Reshaping a nanobody against an Actinomyces oris membrane protein

The starting design is a 114-residue nanobody that sits across helices, strands and an acidic loop of the Mce-associated membrane protein from Actinomyces oris. The structures here are models, and every effect on binding is a prediction drawn from them.

Target sequence, possibly a single domain: MASIPKDLDAEQSQVIKAYVDYDRATWDAYRDMNGTTAVESVTTGDQYQAFKKVYDERAAAGQHVEGEASTAITSVQINPDRYSSTVTVCADETKVRLISQDGAQVPSDDLGHKISLAVSLIKNDQGWVVNYSSVESVDQC

Starting nanobody: QVQLVESGGGLVQAGGSLRLSCAASGSFYRIYRMGWYRQAPGKQRELVAAISLNGDTEYADSVKGRFTLSRDNAKNTVYLQMNSLKPEDTAVYYCNVRSGVDYWGQGTQVTVSS

This is the structural model for those sequences.
Amino acid sequence: MASIPKDLDAEQSQVIKAYVDYDRATWDAYRDMNGTTAVESVTTGDQYQAFKKVYDERAAAGQHVEGEASTAITSVQINPDRYSSTVTVCADETKVRLISQDGAQVPSDDLGHKISLAVSLIKNDQGWVVNYSSVESVDQC
Amino acid sequence: QVQLVESGGGLVQAGGSLRLSCAASGSFYRIYRMGWYRQAPGKQRELVAAISLNGDTEYADSVKGRFTLSRDNAKNTVYLQMNSLKPEDTAVYYCNVRSGVDYWGQGTQVTVSS
């Protein structure tokens, strides 16, 4: 992570860790293309299926990701119910590329941007997991 | 489950207008682009209009100046205002969401009578 908010309480720190684990697991899966098991434990089932649909399409095309994103976490909020939370981030993905089986860069409008995300998490019996993410802006953070 | 709900299609006389709506719901990895494609019988599906998250729009040459795409990010909804409709615009119109992969609606029929 490029930055994290200061003065976090213990619960907020657990939420941030859950997001960091999700971010690493999803990018590692797209880079390595060696399966998705590490992502399954850091997301809800619906979010896992959304992630996996993208993964499977890239796998079928023989594609993988190269490069690394630099992510700044700008806020964390625990909702009043204490079982849901929101993390906001600025993900600098400008060095991230989609690569074909023959090593050529695949044109992609999805990658290569700075992306502002609002990320929803929920707390289950094992801790916090990512429930969904929403792109709030492109190239404006 | 992902759902794309299209509405606003129908029968209209040439020179008329229609407004299509597509609301996207469900779990997406990330939504990067939303828009409309169309397919007439015996033809390939073609882009009509699309809008990226940064607000950049793309229109097919055949609809420029007549069709306007707008987006409500809070509702994950896009609208296609179709003015000055021609018989050549007759097709099934499909909502498209790009979210790492392409999602497609079931389609809504637009028929323009001469």
């Amino acid at each position: 992570m490029a930055s994290i908010p200061k003065d976090l309480d213990a619960e907020q720190s657990q939420v941030i860790k859950a997001y960091v684990d999700y971010d690493r697991a999803t990018w590692d899966a797209y880079r390595d293309m060696n399966g998705t098991t590490a992502v399954e434990s850091v997301t809800t089932g619906d979010q896992y299926q959304a992630f996996k649909k993208v993964y499977d399409e890239r796998a079928a095309a023989g594609q993988h990701v190269e490069g690394e994103a630099s992510t700044a976490i700008t806020s964390v909020q625990i909702n009043p119910d204490r079982y849901s939370s929101t993390v906001t981030v600025c993900a600098d993905e400008t060095k991230v590329r989609l690569i074909s089986q023959d090593g050529a860069q695949v044109p992609s409008d999805d990658l290569g941007h700075k992306i502002s995300l609002a990320v929803s998490l929920i707390k289950n019996d094992q801790g916090w997991v990512v429930n969904y993410s929403s792109v709030e802006s492109v190239d404006q953070c | 489950q992902v759902q794309l709900v299209e509405s606003g299609g129908g029968l209209v006389q040439a020179g008329g207008s229609l407004r299509l709506s597509c609301a996207a719901s469900g779990s997406f990895y990330r939504i990067y682009r939303m828009g409309w494609y169309r397919q007439a019988p015996g033809k390939q599906r073609e882009l009509v209009a699309a809008i990226s998250l940064n607000g950049d729009t793309e229109y097919a040459d055949s609809v420029k100046g007549r069709f306007t795409l707008s987006r409500d990010n809070a509702k994950n909804t896009v609208y296609l205002q179709m003015n000055s409709l021609k018989p050549e615009d007759t097709a099934v119109y499909y909502c498209n969401v790009r979210s790492g992969v392409d999602y497609w609606g079931q389609g809504t029929q637009v028929t323009v009578s001469s």

Numbering runs sequentially along each chain, with no antibody scheme, and residues belong to the nanobody unless labeled as the target's.

In CDR1, Ser27 rests against target Asp46, and Tyr29 lies on a helical patch made of target Tyr30, Ala50, Phe51 and Val54. Arg30 forms a salt bridge with target Glu93, while Tyr32 meets target Asp110 and Ile115. Leu53 of CDR2 touches target Val135 on a strand. In CDR3, Arg98 and the Gly100 backbone bond to target Asp110, and Val101 and Tyr103 lean on the helix carrying target Lys53. Each variant is built on the incumbent, the best design so far, and compared with it.

1. Ile31Met with Tyr32Ile is predicted to strengthen binding greatly, and becomes the incumbent. Residue 31 only grazes target Val135 in either form. Ile32 leaves target Ile115, keeps target Asp110 and reaches target Asp109, Val135 and Val138. Arg30 gains a salt bridge to target Asp110 as Arg98 and Gly100 lose their bonds to it, and Asn54 now hydrogen-bonds to the backbone of target Val138. A compact hydrophobic side chain may suit the valines, though neither change is tested alone.

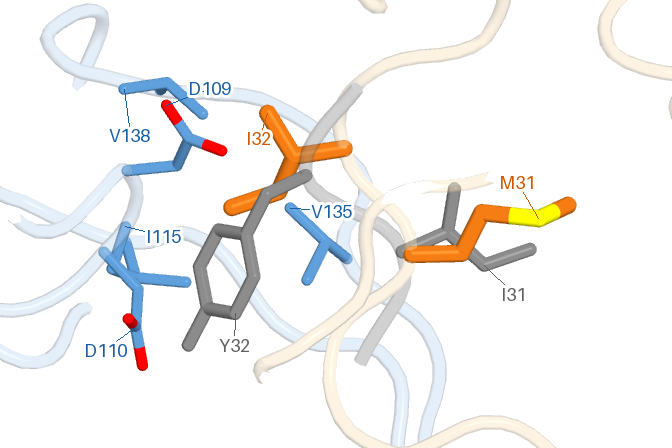
Tyr32Ile and Ile31Met near target Asp109, Asp110, Ile115, Val135 and Val138, with old side chains gray, new ones orange and target residues blue. Here and below, any dashes link polar atoms that lie close in one sampled model; the text goes by what most predictions agree on, which may be fewer bonds.

2. Leu53Phe is expected to be a weaker binder. The ring extends the contact from target Val135 through Val138, but Arg30 loses its bridge to target Asp110 and Ile32 comes off target Val138. The added bulk may disturb neighboring contacts.

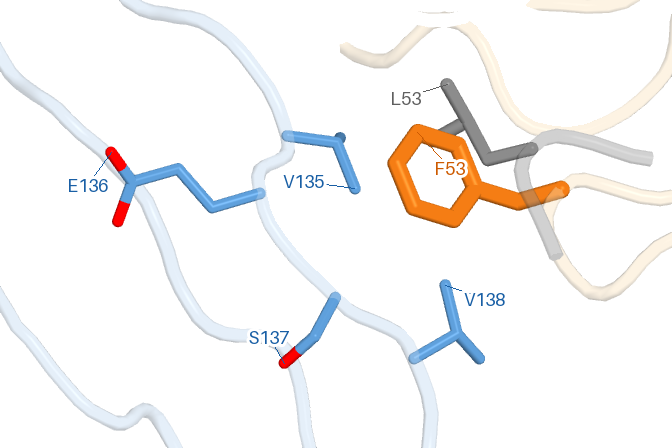
Leu53Phe beside target Val135, Glu136, Ser137 and Val138.

3. Tyr29Glu with Arg98His scores below the incumbent. Glu29 hydrogen-bonds to target Tyr30 and Gln47, but puts a charge on a largely nonpolar patch. His98 cannot keep the salt bridge Arg98 had been making with target Asp109, and Arg30 loses its own with target Asp110. Either change could be responsible.

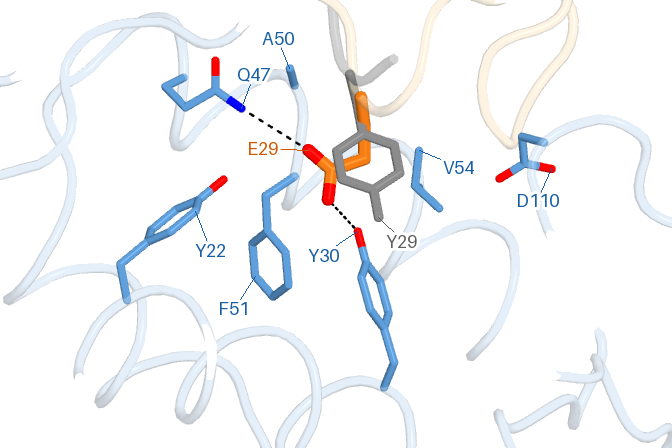
Tyr29Glu among target Tyr30, Gln47, Ala50, Phe51 and Val54.

4. Glu58Lys is predicted to weaken binding. Neither side chain at this CDR2 position holds a steady contact with the target. Elsewhere, Arg33 gains a bridge to target Asp109, while target Asp110 trades Arg30 for Arg98 and the Gly100 backbone. These shifts do not clearly explain the result.

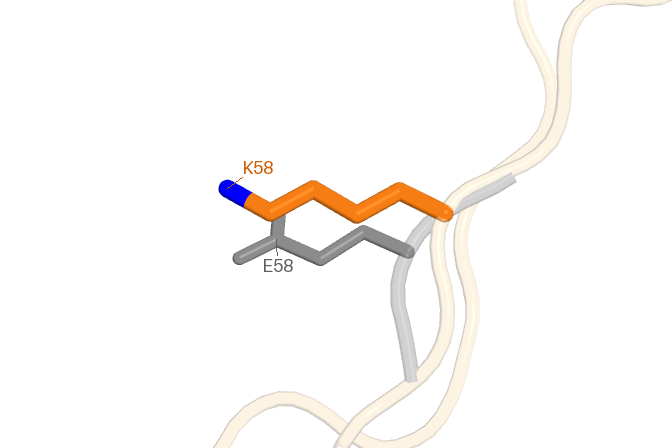
Glu58Lys, with no target residue near enough to draw.

5. Ser27Arg with Tyr29Trp scores about level with the incumbent, which stays. Arg27 retains target Asp46, adds target Tyr132 and hydrogen-bonds to the backbone of target Asn131. Trp29 spreads more widely over the helical patch, reaching target Tyr22 and Thr26. A larger aromatic seems to fit, although the two changes could be offsetting each other.

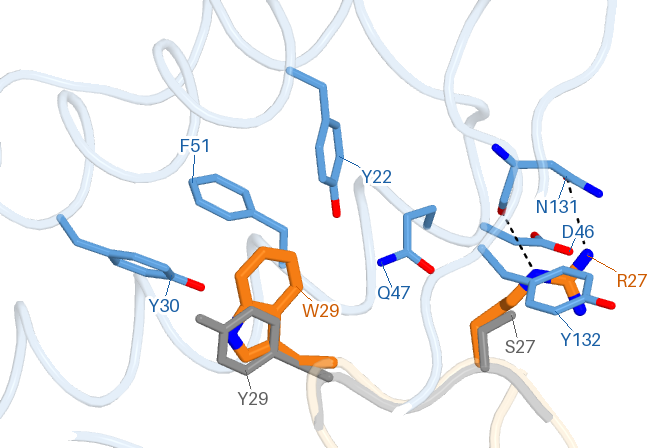
Tyr29Trp and Ser27Arg near target Tyr22, Tyr30, Asp46, Asn131 and Tyr132.

6. Phe28Tyr with Arg98Asn is predicted to be very damaging. Both rings at position 28 merely skim the target around Gln47 and Ser133. The short, neutral Asn98 gives up the salt bridge to target Asp109, although Arg33 picks one up. The lost charge may matter, but so may the added hydroxyl at 28.

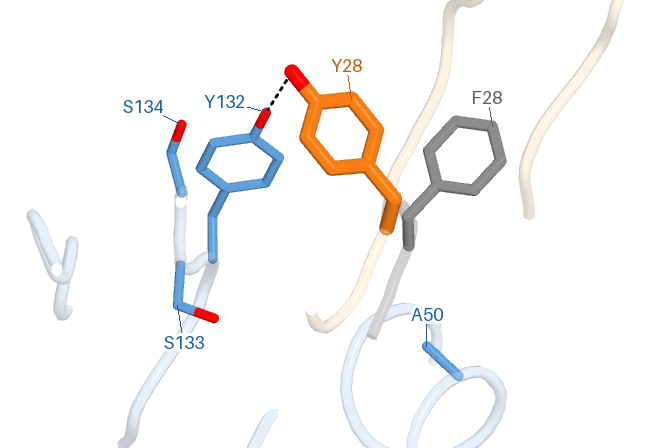
Phe28Tyr beside target Ala50, Tyr132, Ser133 and Ser134.

7. Ser27Leu is predicted to bind worse. Leucine keeps target Asp46 and adds target Gln47. Both are polar, so a greasy side chain may be a poor replacement for serine's small hydroxyl.

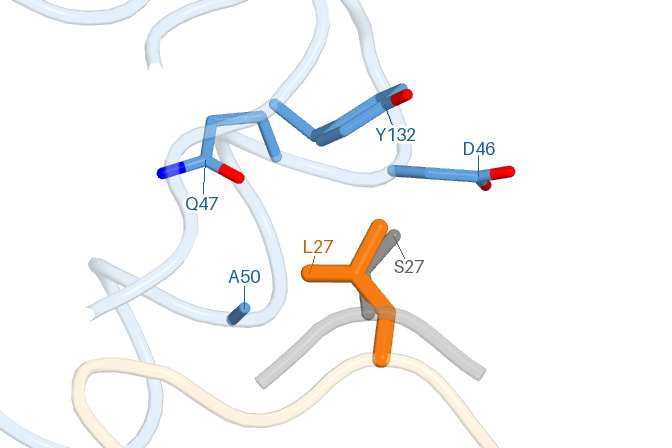
Ser27Leu near target Asp46, Gln47, Ala50 and Tyr132.

8. Phe28Tyr with Arg30Phe scores far below the incumbent. The modeled complex is too uncertain for new contacts to be read. Phenylalanine cannot reproduce the bridges from Arg30 to target Glu93 and Asp110, which is a plausible cause, but Phe28Tyr also features in variant 6 and remains a suspect.

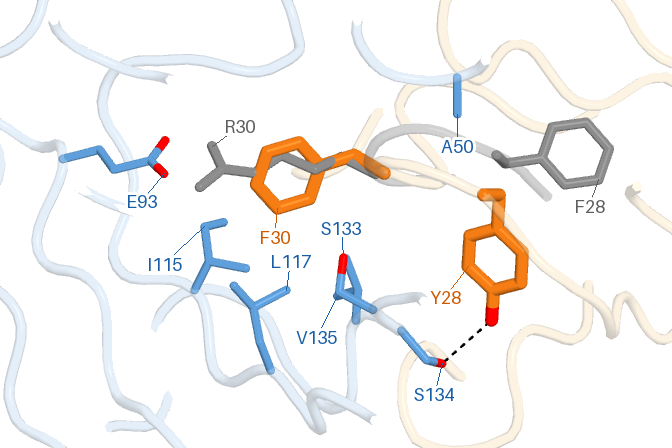
Arg30Phe and Phe28Tyr with target Glu93, Ile115, Leu117, Ser133 and Val135.

9. Leu53Val is predicted to be advantageous, and is carried forward. Valine keeps target Val135 and adds target Glu136 and Ser137, though Ile32 slips off target Asp110 and Val138. Phenylalanine reached these strand residues too, so the benefit probably lies in valine's compactness, which preserves the bridge from Arg30 to target Asp110.

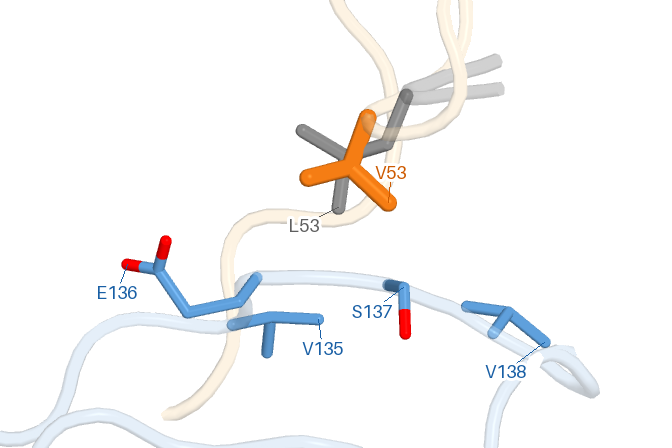
Leu53Val beside target Val135, Glu136, Ser137 and Val138.

10. Phe28Leu with Tyr29Leu is expected to be a much weaker binder. Leu28 just brushes target Ser133. Where Tyr29 covered target Tyr30, Ala50, Phe51 and Val54, Leu29 holds only the alanine. This suggests that hydrophobicity alone is not enough for the patch, though two rings are removed at once.

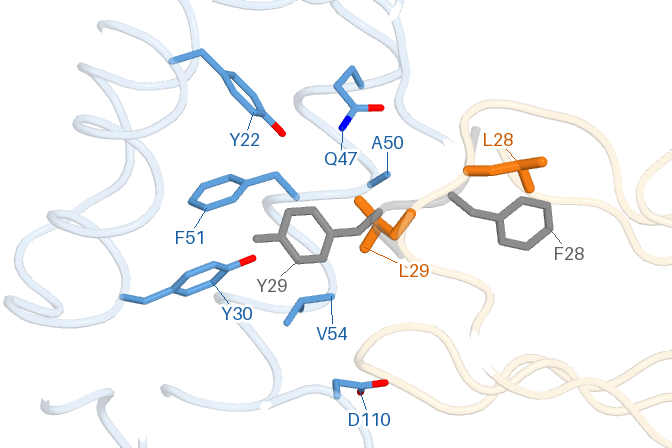
Tyr29Leu and Phe28Leu near target Tyr30, Gln47, Ala50, Phe51 and Val54.

11. Tyr29His with Ser99Val is predicted to weaken binding sharply. His29 keeps tyrosine's partners and adds a hydrogen bond to target Tyr30, while residue 99 stays at the margin near target Val54. Arg30 and Ile32 each lose some contacts. The smaller, more polar ring may cover the patch less well, or valine may strain CDR3; the contacts do not settle it.

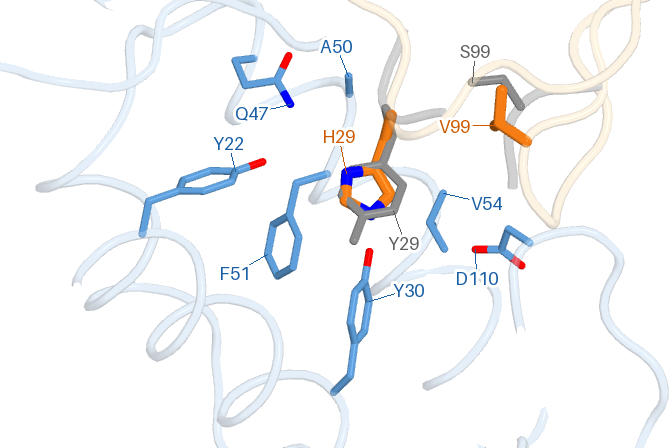
Tyr29His and Ser99Val near target Tyr30, Phe51, Val54 and Asp110.

12. Ser27Gln with Asn54Tyr scores below the incumbent. Gln27 adds hydrogen bonds to target Gln47 and the backbone of target Asn131. Tyr54 lies against target Ser137 and Val138 but forfeits asparagine's backbone hydrogen bond, a loss that may outweigh those additions.

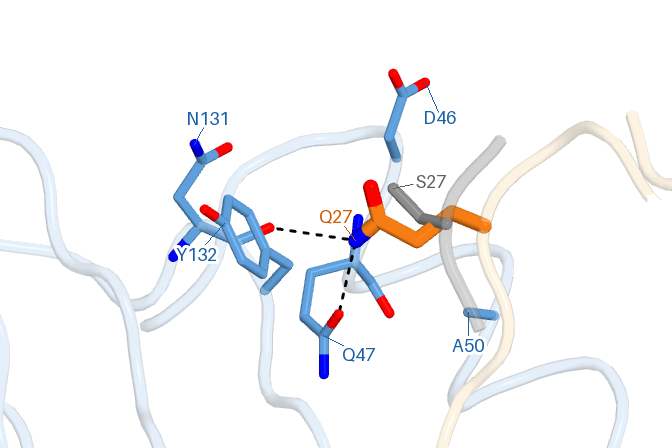
Ser27Gln near target Asp46, Gln47, Asn131 and Tyr132.

13. Phe28Met with Tyr29Ser is predicted to bind far worse. No reliable placement emerges for this variant. Serine is much too small to cover the helical patch as Tyr29 does, though losing Phe28 could also contribute.

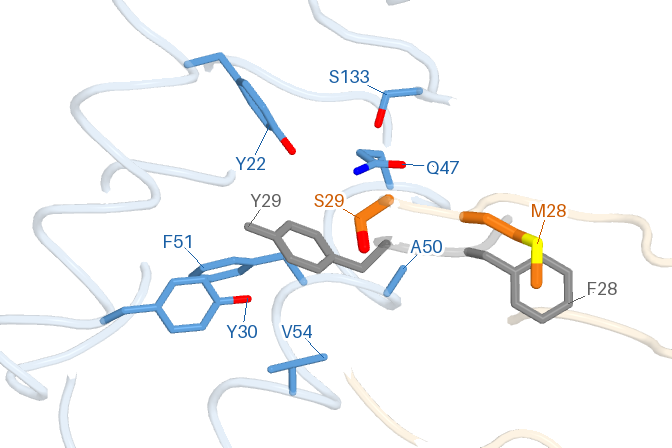
Tyr29Ser and Phe28Met with target Tyr30, Ala50, Phe51, Val54 and Ser133.

14. Glu58Lys with Gly100Pro scores above the incumbent and replaces it. Lys58 again has no steady partner, and the bridge from Arg33 to target Asp109 reappears. Pro100 sits against target Val54, which glycine hardly reached, and its ring may stiffen CDR3. Since Glu58Lys alone was predicted to hurt an earlier incumbent, proline is the likelier source of the gain.

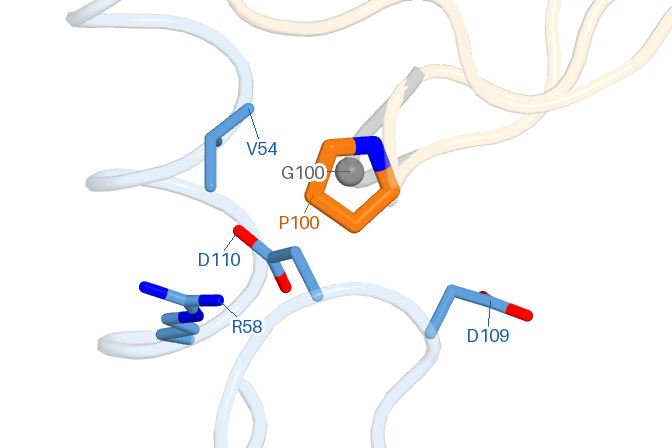
Gly100Pro near target Val54, Arg58, Asp109 and Asp110.

15. Asn54Leu is predicted to be highly damaging. Leucine touches target His113 and Val138 but cannot hydrogen-bond to the latter's backbone. Ile32 and Val53 both lose target Val135, suggesting that asparagine's bond anchors this side of the interface.

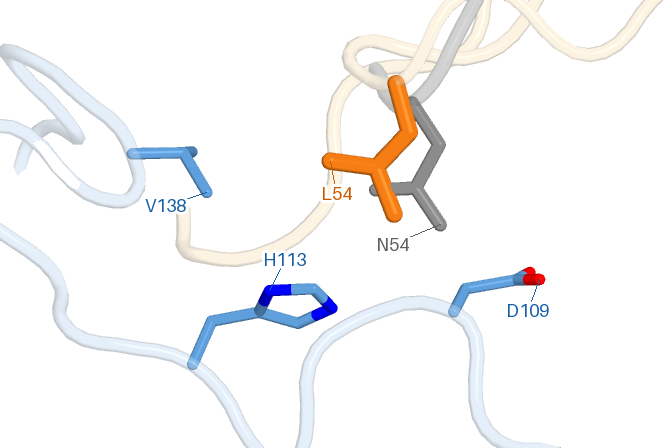
Asn54Leu near target Asp109, His113 and Val138, with the old binder laid onto the new pose.

16. Pro100Arg is expected to be a weaker binder. Arginine keeps target Val54 and forms salt bridges with target Glu93 and Asp110, but comes close to the like charge of target Arg58. That repulsion, competition with Arg30 for the same acids, or the loss of proline's rigidity could outweigh the new bridges.

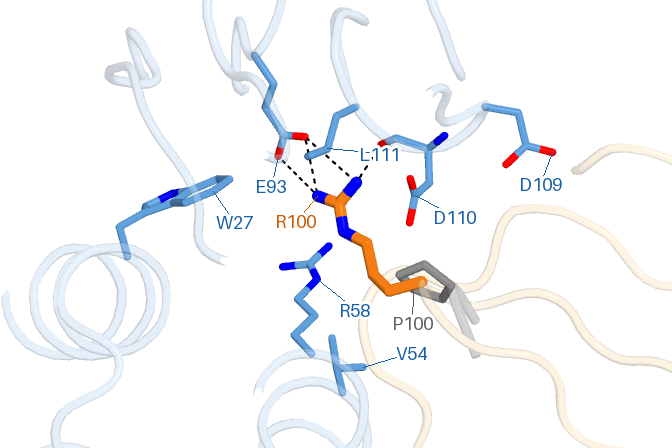
Pro100Arg among target Val54, Arg58, Glu93 and Asp110.

17. Ile32Val with Pro100Ile scores well below the incumbent, by a large margin. The shorter Val32 keeps target Val135 but loses target Asp109, while Ile100 touches target Val54 and Asp110. Arg30 loses its bridge to target Asp110 and Arg33 its bridge to target Asp109, although Arg98 gains one. Either change may have unsettled the grip on the acidic loop.

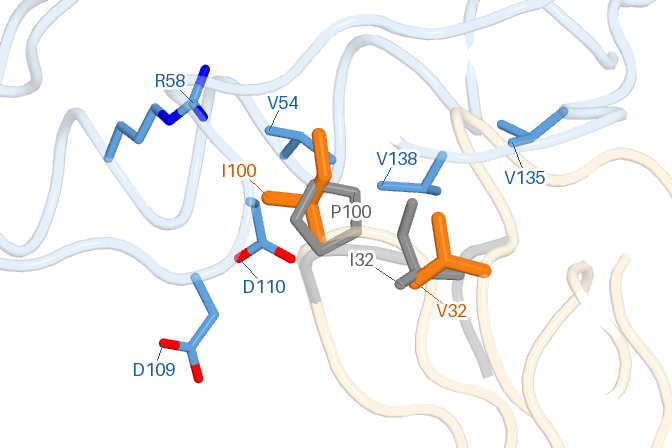
Pro100Ile and Ile32Val near target Val54, Asp109, Asp110 and Val135.

18. Ser27Asn with Val53Tyr is predicted to bind much worse. Asn27 hydrogen-bonds to target Gln47 and the backbone of target Asn131. Tyr53 loses target Glu136, and the bond from Asn54 to target Val138 disappears. This fits the earlier hint that a ring at 53 crowds its neighbors, though the two changes are not separated.

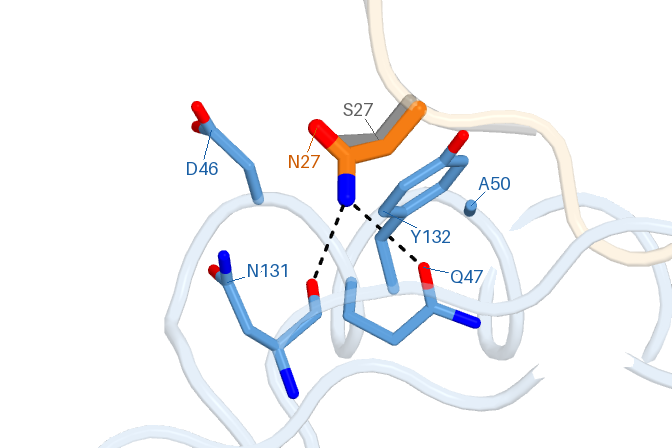
Ser27Asn near target Asp46, Gln47, Asn131 and Tyr132.

The best design overall is variant 14, which carries Ile31Met, Tyr32Ile, Leu53Val, Glu58Lys and Gly100Pro. It is predicted to bind far better than the start, and its interface is modeled with confidence.

Final nanobody: QVQLVESGGGLVQAGGSLRLSCAASGSFYRMIRMGWYRQAPGKQRELVAAISVNGDTKYADSVKGRFTLSRDNAKNTVYLQMNSLKPEDTAVYYCNVRSPVDYWGQGTQVTVSS

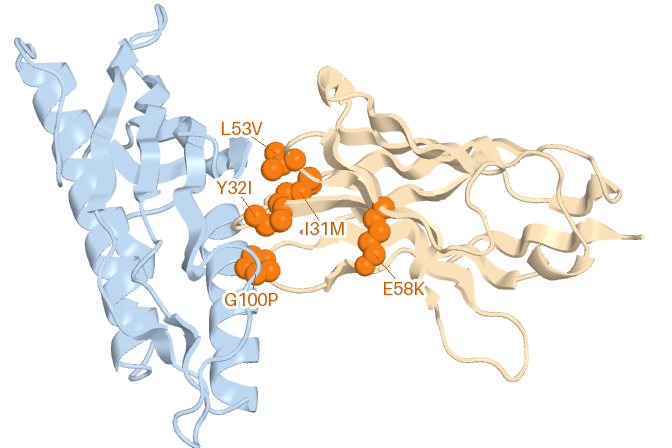
The final complex, with the target pale blue, the binder pale orange and side chains that differ from the start as orange spheres.

On the target's helices, the predictions favor a large aromatic at nanobody position 29, either tyrosine or possibly tryptophan, and proline at 100 against target Val54, with Val101 and Tyr103 alongside. At the target's acidic Glu93, Asp109 and Asp110, they favor arginines at 30, 33 and 98. Along the strand from target Val135 to Val138, they favor compact, branched side chains, Ile32 and Val53, together with Asn54 for its hydrogen bond to the target backbone.

The predictions argue against rings at 53, leucine at 27 or 54, arginine at 100, and small or polar replacements at 29. Phe28 is safest kept, since every variant that alters it scores far lower, though it is never changed alone. Extra contacts by themselves are a poor guide here: several variants add them and are still predicted to bind worse, often while disturbing an existing salt bridge or hydrogen bond.